Replacements in an antibody Fv modelled against CmtR

The target was the HTH-type transcriptional regulator CmtR from Streptomonospora.

Target sequence: MVFMLTSEQRLAAIQRLGRALADPTRCRLLLALLDGPDYPAHLAEHLGLTRQNVSNHLACLRECGLVATTARGRQVSYKLVDDSLTHALDDLLRVVWGVADEHVPPGENTPVPTG

Starting Fv, with heavy (H:) and light (L:) chains each numbered sequentially: VH: EVQLVESGGGLVQPGGSLRLSCATSGFLFSEYTMSWVRQPPGKALEWLGFIRNKARGGTTEYSASVKGRFSISRDNSQSILYLQMNTLRAEDSATYYCARELSPRYALAYWGQGTSVTVSS VL: DIVMTQSPSSLAVSAGEKVTMSCKSSQSLYNSDDDEDALAWYQQKPGQSPKLLIYWASNRYSGVPDRFTGSGSGTDFTLTINGVQAEDLAVYYCKQSGSLYTFGGGTKLELK

In silico complex, binder last:
Amino acid sequence: MVFMLTSEQRLAAIQRLGRALADPTRCRLLLALLDGPDYPAHLAEHLGLTRQNVSNHLACLRECGLVATTARGRQVSYKLVDDSLTHALDDLLRVVWGVADEHVPPGENTPVPTG
Amino acid sequence: EVQLVESGGGLVQPGGSLRLSCATSGFLFSEYTMSWVRQPPGKALEWLGFIRNKARGGTTEYSASVKGRFSISRDNSQSILYLQMNTLRAEDSATYYCARELSPRYALAYWGQGTSVTVSS
Amino acid sequence: DIVMTQSPSSLAVSAGEKVTMSCKSSQSLYNSDDDEDALAWYQQKPGQSPKLLIYWASNRYSGVPDRFTGSGSGTDFTLTINGVQAEDLAVYYCKQSGSLYTFGGGTKLELK
């Protein structure tokens, strides 16, 4: 429990999380980090992305206060900033959304490329 | 939370075939390498094979003990992992587990409860 | 193929004792790209699925108590339980991931 946050600070934190989650690559990175700390090179391989793309998004997530770095031998890895964030992301994956198909725009009938 | 549930086990005659399923939830299934591991009663764990995630081409690798007889596949749209077992032998009698890796750390952190296969002569 | 040898095959100890078990590989498990050894330890309690304890030879997985310590490198690896508790009754398996995967034969821990 973070006892020192004001109501305004809590609202701002939720808004920062919302902006971070609006990007699919940042979502995939945050969800991959549910498994614990990992390197940009491993995350890039895991997700099929370039190392530079992953590093750029991790820097954004770090700036937003959602991930932190940790030293691991000669390499630096990223982790979710707090166990509470881990639990929150897990809970979001369990939500049954009433609008599961809402992200398909009206009139868009072509298949969406996977990847 | 990550959940893995195996099914499809049972009794089968030597030389027969059986297909096991592993239903998954709580994670983006297509992004993870998945393994099958078995354990004969009272014996050690034995890794059987894995199937790589979508980004790495969904390719498979097998242990020498089952290569050519067992086949791993995945249905990413349904989030189901499969093990097709052909030409079954008595020594294939075991509990069969599916397992998910921790990213490319090659460690199996999430396991199902297992499904029992008995090959009876 | 990499052969994994665990010893002893079984041991019995009293609660509170320090336990050490060995895992040896026929080839080095060191991965220079990761600067890590490709070895993991698993615990399997009676009637349960295996659980990951240690990855990369010495990294405790989330939720694993501090009494479990992995050590070693190259071909020689050790799992140590410092102050065995009743709940630690299990078979412990090492697994290499340097070339496909291979489990060791297991070490059975019993409490006196």

Every structure and binding effect described here was predicted by computation, not measured.

The first mutant was H:Ala55Gln/L:Asp34Asn. H:Ala55, in CDR-H2, rested against the target's Leu47, while L:Asp34, in CDR-L1, hydrogen-bonded to its His42 and, through the backbone, to Gln75. In the prediction, the pair appeared detrimental to binding, so the starting design remained the current lead. The mutant could not be placed reliably, leaving it unclear whether added bulk or lost charge was responsible.

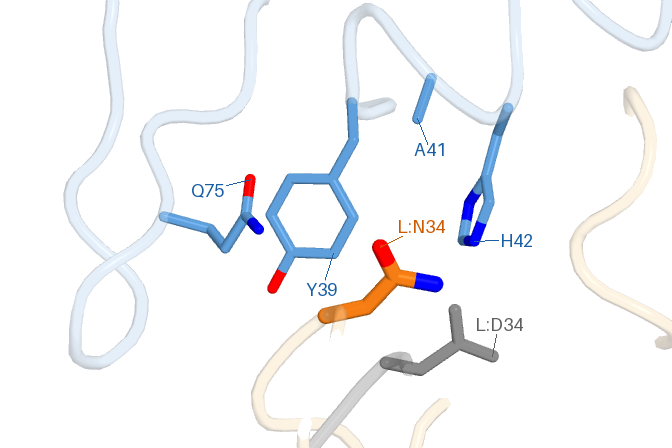
L:Asp34Asn near the target's Tyr39, His42 and Gln75, with the old side chain gray, the new one orange and target residues blue. Here and below, any dashes link polar atoms that lie close in one sampled model; only those that persist from model to model count as bonds in the text.

In H:Arg105Trp/L:Asn59Arg, the CDR-H3 arginine had hydrogen-bonded to the target's backbone from Asp35 to Pro37 and lain against Asp38. The CDR-L2 asparagine had hydrogen-bonded to the target's Arg72. Swapping in the pair was predicted to leave a much weaker binder, and no dependable pose emerged. Tryptophan may have been too bulky for this loop, and an arginine facing Arg72 could have been repelled.

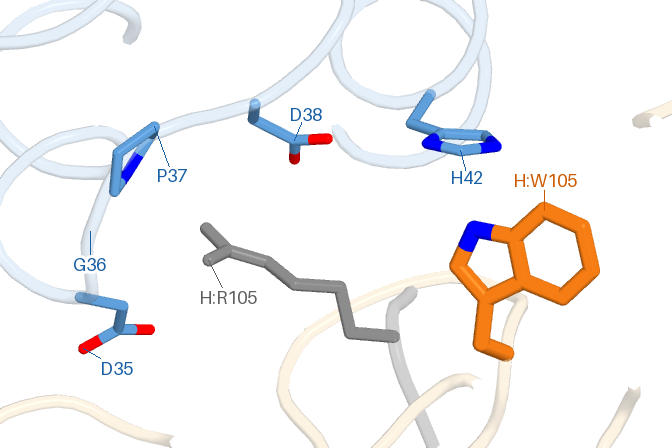
H:Arg105Trp beside the target's Asp35, Gly36, Pro37 and Asp38.

Next came H:Glu31Asp/H:Lys54Ser. H:Glu31, in CDR-H1, lay against the target's Arg28, formed a salt bridge with it and made a backbone hydrogen bond to His46. H:Lys54 had no lasting contact. With these introduced, predicted binding held about steady, and the current lead stayed. Aspartate kept both polar interactions, and serine also stayed clear of the target. A shorter acid apparently served Arg28 adequately.

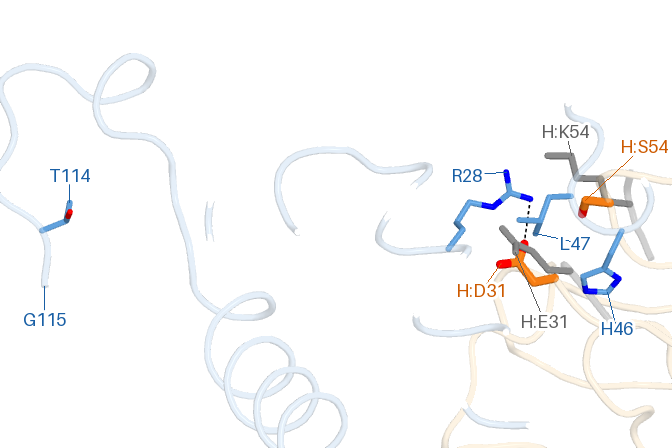
H:Glu31Asp/H:Lys54Ser with the target's Arg28, His46 and Leu47.

H:Arg105Ile/L:Asn59Thr again replaced the residues facing the target's Asp35 to Asp38 stretch and its Arg72. Introducing them sharply lowered predicted affinity, and the complex could not be modelled with confidence. A hydrophobic isoleucine may have suited that acidic patch poorly, though the threonine could also have contributed.

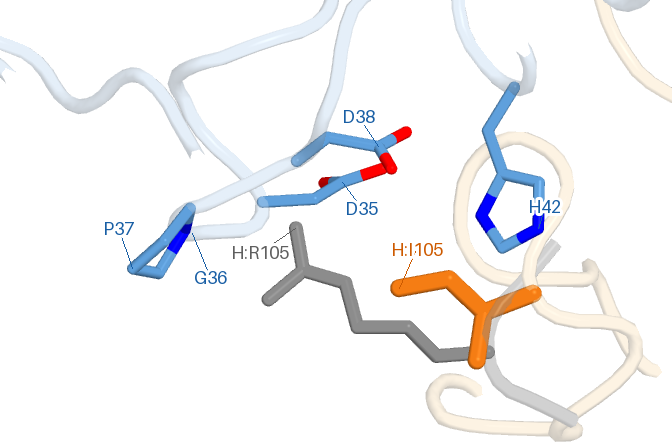
H:Arg105Ile beside the target's Asp35, Pro37 and Asp38.

H:Tyr32Trp/H:Leu102Asn altered a CDR-H1 ring lying against the target's His46 and a CDR-H3 leucine lying against its Asp35. Carrying both, the binder had a far weaker predicted interaction than the current lead, with no trustworthy pose. A larger ring might have crowded His46, or the smaller, polar asparagine might have left a gap.

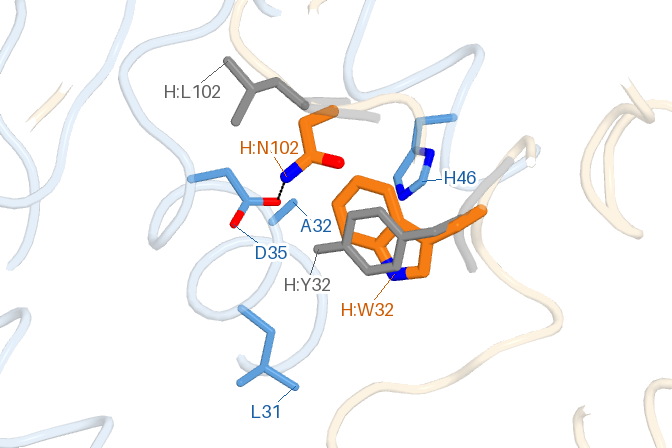
H:Tyr32Trp/H:Leu102Asn among the target's Leu31, Ala32, Asp35 and His46.

H:Asn53Gln/L:Asn59Gln lengthened two amides, which hydrogen-bonded to the target's His46 backbone and Arg72, respectively. This mutant was expected to bind about as well as the current lead and was not kept. Both bonds survived, and H:Gln53 added another to His46. Elsewhere, H:Pro104 met the target's Glu45 and L:Trp56 met Arg72, while H:Glu31 and H:Ser103 lost backbone hydrogen bonds. The gains and losses seemed to cancel.

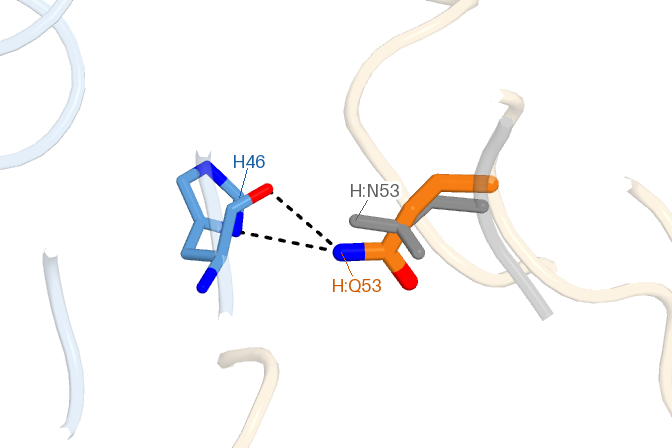
H:Asn53Gln next to the target's His46.

H:Gly26Tyr/L:Asp33Asn changed a CDR-H1 glycine with no stable contact and a CDR-L1 aspartate that only grazed the target's Gln75. The pair appeared beneficial to predicted binding, and this mutant became the current lead. H:Tyr26 settled against the target's helical Arg94, while L:Asn33 made no persistent contact. H:Ser103 lost its backbone bond to the target's Asp35, and L:Asp35 no longer lay against Arg74. An aromatic ring pairs well with arginine's flat, charged end and plausibly helped, although removing the light-chain charge may also have mattered.

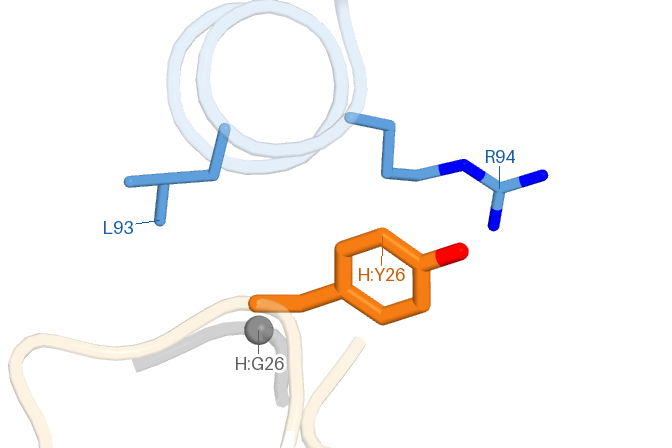
H:Gly26Tyr beside the target's Leu93 and Arg94.

H:Tyr26Thr/H:Pro104Gln replaced that ring on Arg94 and a CDR-H3 proline now resting on the target's His42 and Glu45. Swapping these in left a weaker predicted binder. Threonine only brushed Leu93 and Arg94, glutamine lay against Glu45 and His46, and H:Ser103 regained its bond to Asp35. Reduced coverage of Arg94 or a more flexible CDR-H3 could have explained the decline.

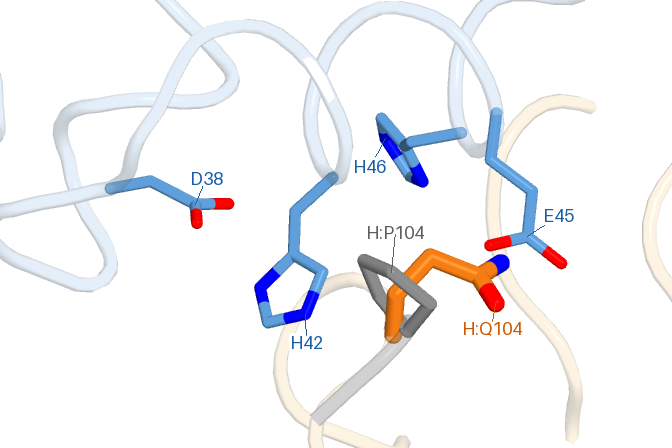
H:Pro104Gln with the target's Asp38, His42, Glu45 and His46.

H:Leu28Glu/H:Glu31Asp changed the CDR-H1 residues touching the target's Leu31 and Arg28, respectively. With both introduced, predicted binding was far looser, and no reliable pose was found. Because H:Glu31Asp had been tolerated earlier, suspicion fell on H:Leu28Glu, which put a charge where two leucines had met.

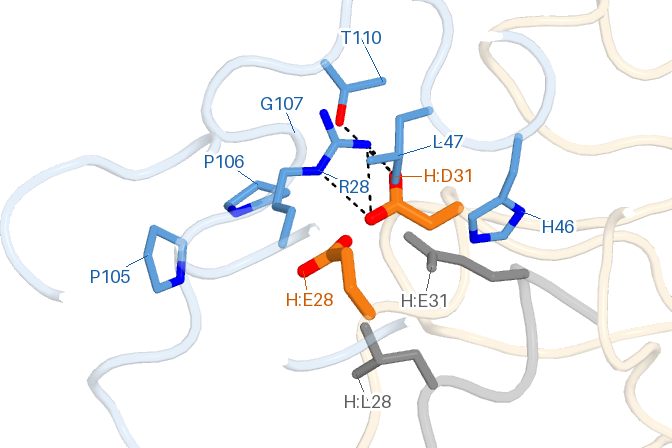
H:Leu28Glu/H:Glu31Asp near the target's Arg28, His46 and Leu47.

H:Tyr26Gly/L:Asn59Thr removed the ring on the target's Arg94 and changed the hydrogen-bonding partner of its Arg72. Introducing the pair greatly lowered predicted affinity. Glycine made no lasting contact, whereas threonine still bonded to Arg72. Losing the ring probably contributed, but the contacts did not fully explain so large a drop.

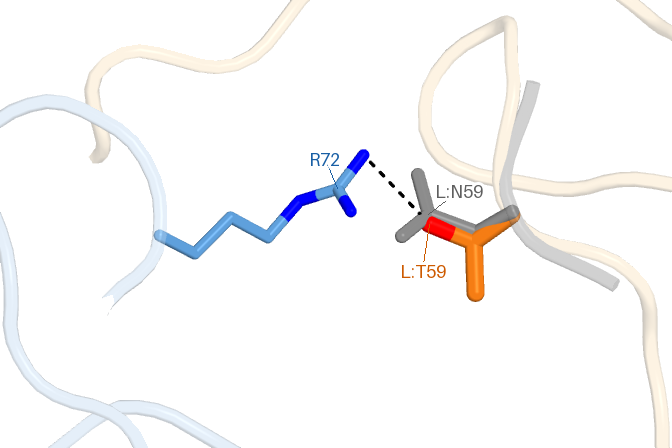
L:Asn59Thr facing the target's Arg72.

In H:Tyr26Leu/L:Asp34Tyr, the old residues had lain against the target's Arg94 and His42, respectively, with the aspartate also hydrogen-bonding to His42. Carrying these replacements, the binder had a weaker modelled interaction than the current lead. Leucine contacted both Leu93 and Arg94. The new tyrosine stayed against His42 but bonded to Glu45 instead, and L:Glu36 lost a hydrogen bond to the target's Tyr39. Either leucine was an imperfect substitute for a ring, or the rearranged light-chain bonds may have been less favorable.

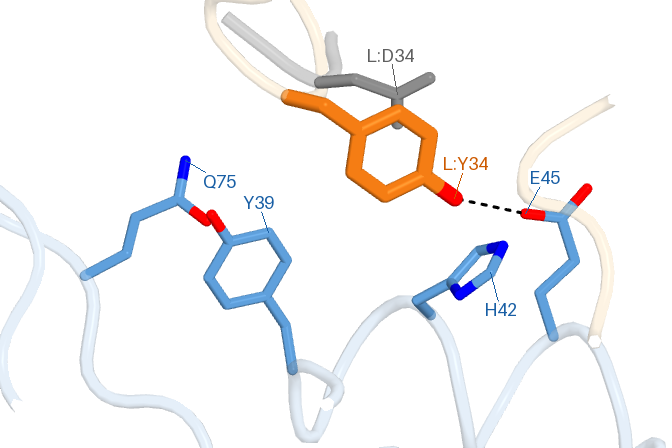
L:Asp34Tyr among the target's Tyr39, His42, Glu45 and Gln75.

H:Tyr32Gly/L:Glu36Arg removed the ring on the target's His46 and reversed the charge of the CDR-L1 residue bonded to its Tyr39. This mutant was predicted to bind far less avidly than the current lead, and its placement was uncertain. Glycine offered His46 no side chain, and the new arginine would probably have sat uncomfortably near the target's Arg72.

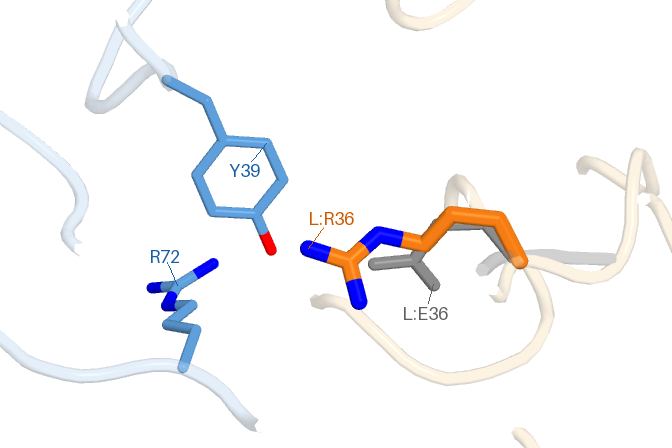
L:Glu36Arg, laid onto the earlier design's pose, near the target's Tyr39 and Arg72.

H:Tyr32Arg/H:Arg100Tyr changed the same partner of His46 along with a CDR-H3 arginine that formed a salt bridge to the target's Asp35. The pair appeared highly detrimental to predicted binding and yielded no credible pose. Tyrosine could not supply the positive charge, and arginine may have fitted His46 less well than the original ring.

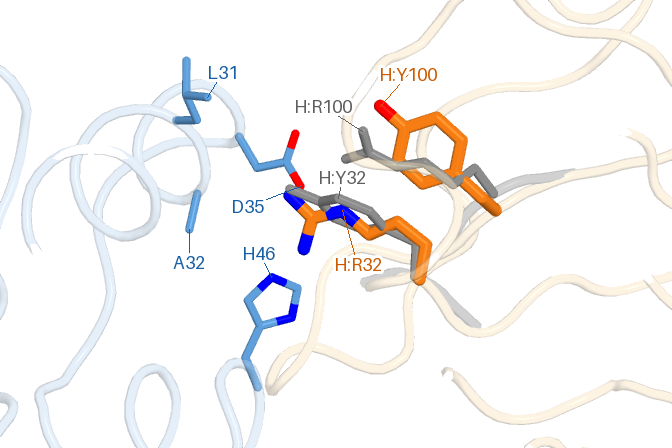
H:Tyr32Arg/H:Arg100Tyr, laid onto the earlier design's pose, with the target's Leu31, Asp35 and His46.

H:Ala55Met/H:Ser103Asn enlarged an alanine that now only skimmed the target's His46, Leu47 and Gly48, and a CDR-H3 serine lying against His46. Swapping them in was predicted to leave a weaker binder. Methionine reached Leu47 and asparagine stayed against His46, but L:Glu36 lost its bond to Tyr39. The local contacts did not explain the decline, though larger side chains may have shifted the fit.

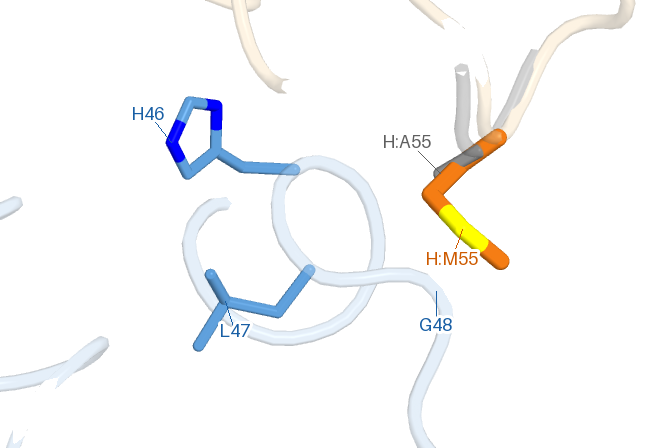
H:Ala55Met beside the target's His46, Leu47 and Gly48.

H:Arg56Asn/H:Arg105Asn replaced two arginines. The one in CDR-H2 formed a salt bridge with the target's Glu45; the one in CDR-H3 now formed another with Asp38 and bonded to the Pro37 backbone. With both asparagines introduced, predicted binding was tighter, and this mutant became the current lead.

H:Asn56 only grazed Glu45 and His46, and H:Asn105 only grazed His42. However, H:Ser103 gained hydrogen bonds to the target's Ala32 backbone and Asp35, and H:Ala55 settled onto Leu47. H:Pro104 left His42, while H:Tyr110 and L:Glu36 lost their bonds to Asp35 and Tyr39, respectively. Shorter polar side chains may have let the loops seat better, outweighing the lost salt bridges, but neither replacement could be credited alone.

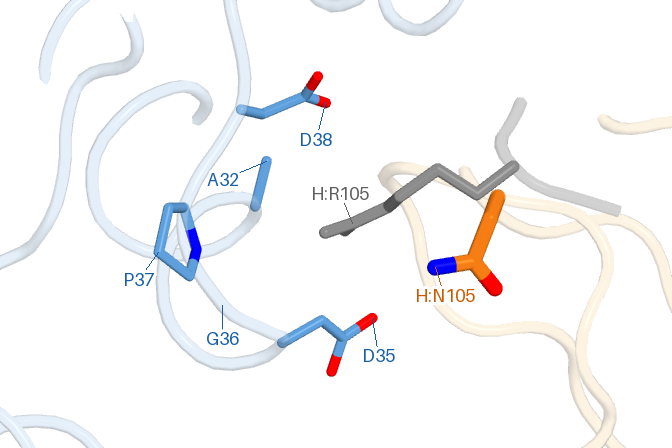
H:Arg105Asn near the target's Ala32, Asp35, Pro37 and Asp38.

H:Asn56Gly/H:Leu102Gln changed the asparagine at the edge of the target's Glu45 and His46 and the leucine against its Asp35. Introducing them lowered predicted affinity steeply, and no pose could be trusted. As with asparagine at H:102 earlier, a polar side chain may have failed to replace leucine's packing, though glycine could also have loosened CDR-H2.

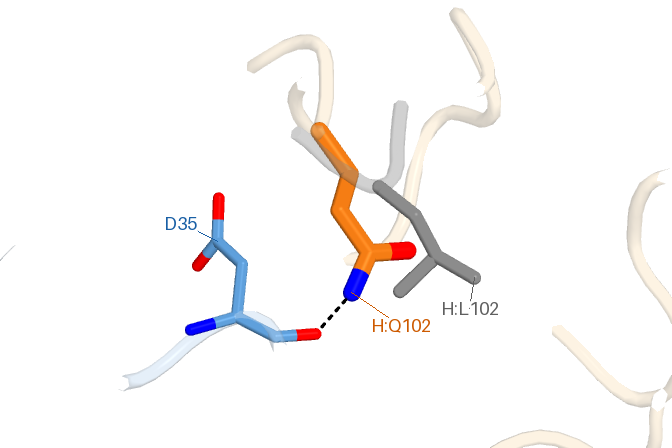
H:Leu102Gln next to the target's Asp35.

H:Tyr26Ser/H:Ser103Asp replaced the ring on the target's Arg94 and the serine now hydrogen-bonded to its Ala32, Asp35 and His42. Carrying these, the binder had a far weaker predicted interaction than the current lead and could not be positioned reliably. The new aspartate probably faced repulsion from Asp35, while a serine at H:26 offered Arg94 little surface.

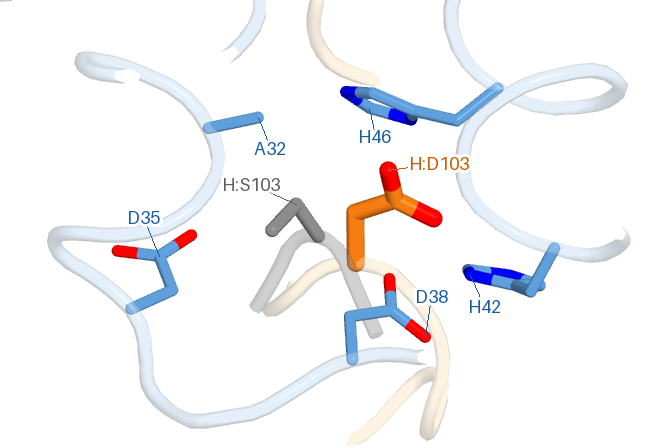
H:Ser103Asp, laid onto the earlier design's pose, among the target's Ala32, Asp35, His42 and His46.

The best design overall carried H:Gly26Tyr/H:Arg56Asn/H:Arg105Asn/L:Asp33Asn. It was predicted to bind far better than the starting design, with moderate confidence in the modelled interface.

Final sequence: VH: EVQLVESGGGLVQPGGSLRLSCATSYFLFSEYTMSWVRQPPGKALEWLGFIRNKANGGTTEYSASVKGRFSISRDNSQSILYLQMNTLRAEDSATYYCARELSPNYALAYWGQGTSVTVSS VL: DIVMTQSPSSLAVSAGEKVTMSCKSSQSLYNSNDDEDALAWYQQKPGQSPKLLIYWASNRYSGVPDRFTGSGSGTDFTLTINGVQAEDLAVYYCKQSGSLYTFGGGTKLELK

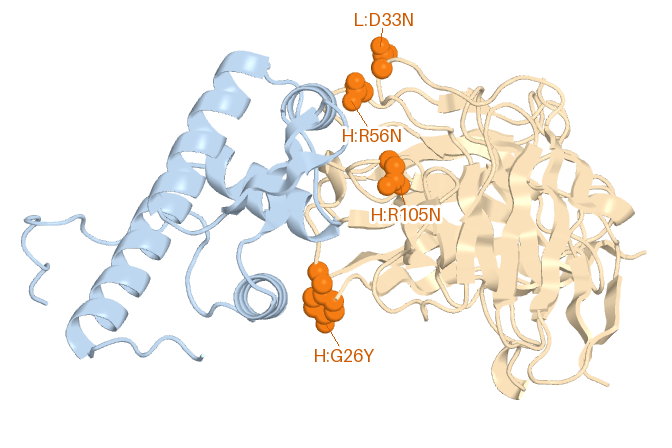
The final complex, with the target pale blue, the binder pale orange and side chains that differ from the start shown as orange spheres.

Because replacements came in pairs, preferences at single positions remained inferences. On the target's helices, the predictions favored tyrosine at H:26 against Arg94, leucine at H:28 against Leu31, and an acid at H:31 for Arg28. Around His46 and Leu47, they favored tyrosine at H:32, an amide at H:53 and alanine at H:55. The target's Asp35 was best served by arginine at H:100, leucine at H:102, serine at H:103 and proline at H:104. In the light chain, L:Asn33 and L:Asp34 ended up bonded to the target's Tyr39, while Arg72 was met by glutamate at L:36 and an amide at L:59.

The predictions disfavored placing like charges near the target's Asp35 or Arg72, making H:28 or H:102 polar, enlarging H:55 or H:103, and giving up either CDR-H1 tyrosine. At H:56 and H:105, they favored a pair of asparagines over the salt-bridging arginines, while bulky or hydrophobic residues at H:105 appeared only in mutants expected to bind far more weakly.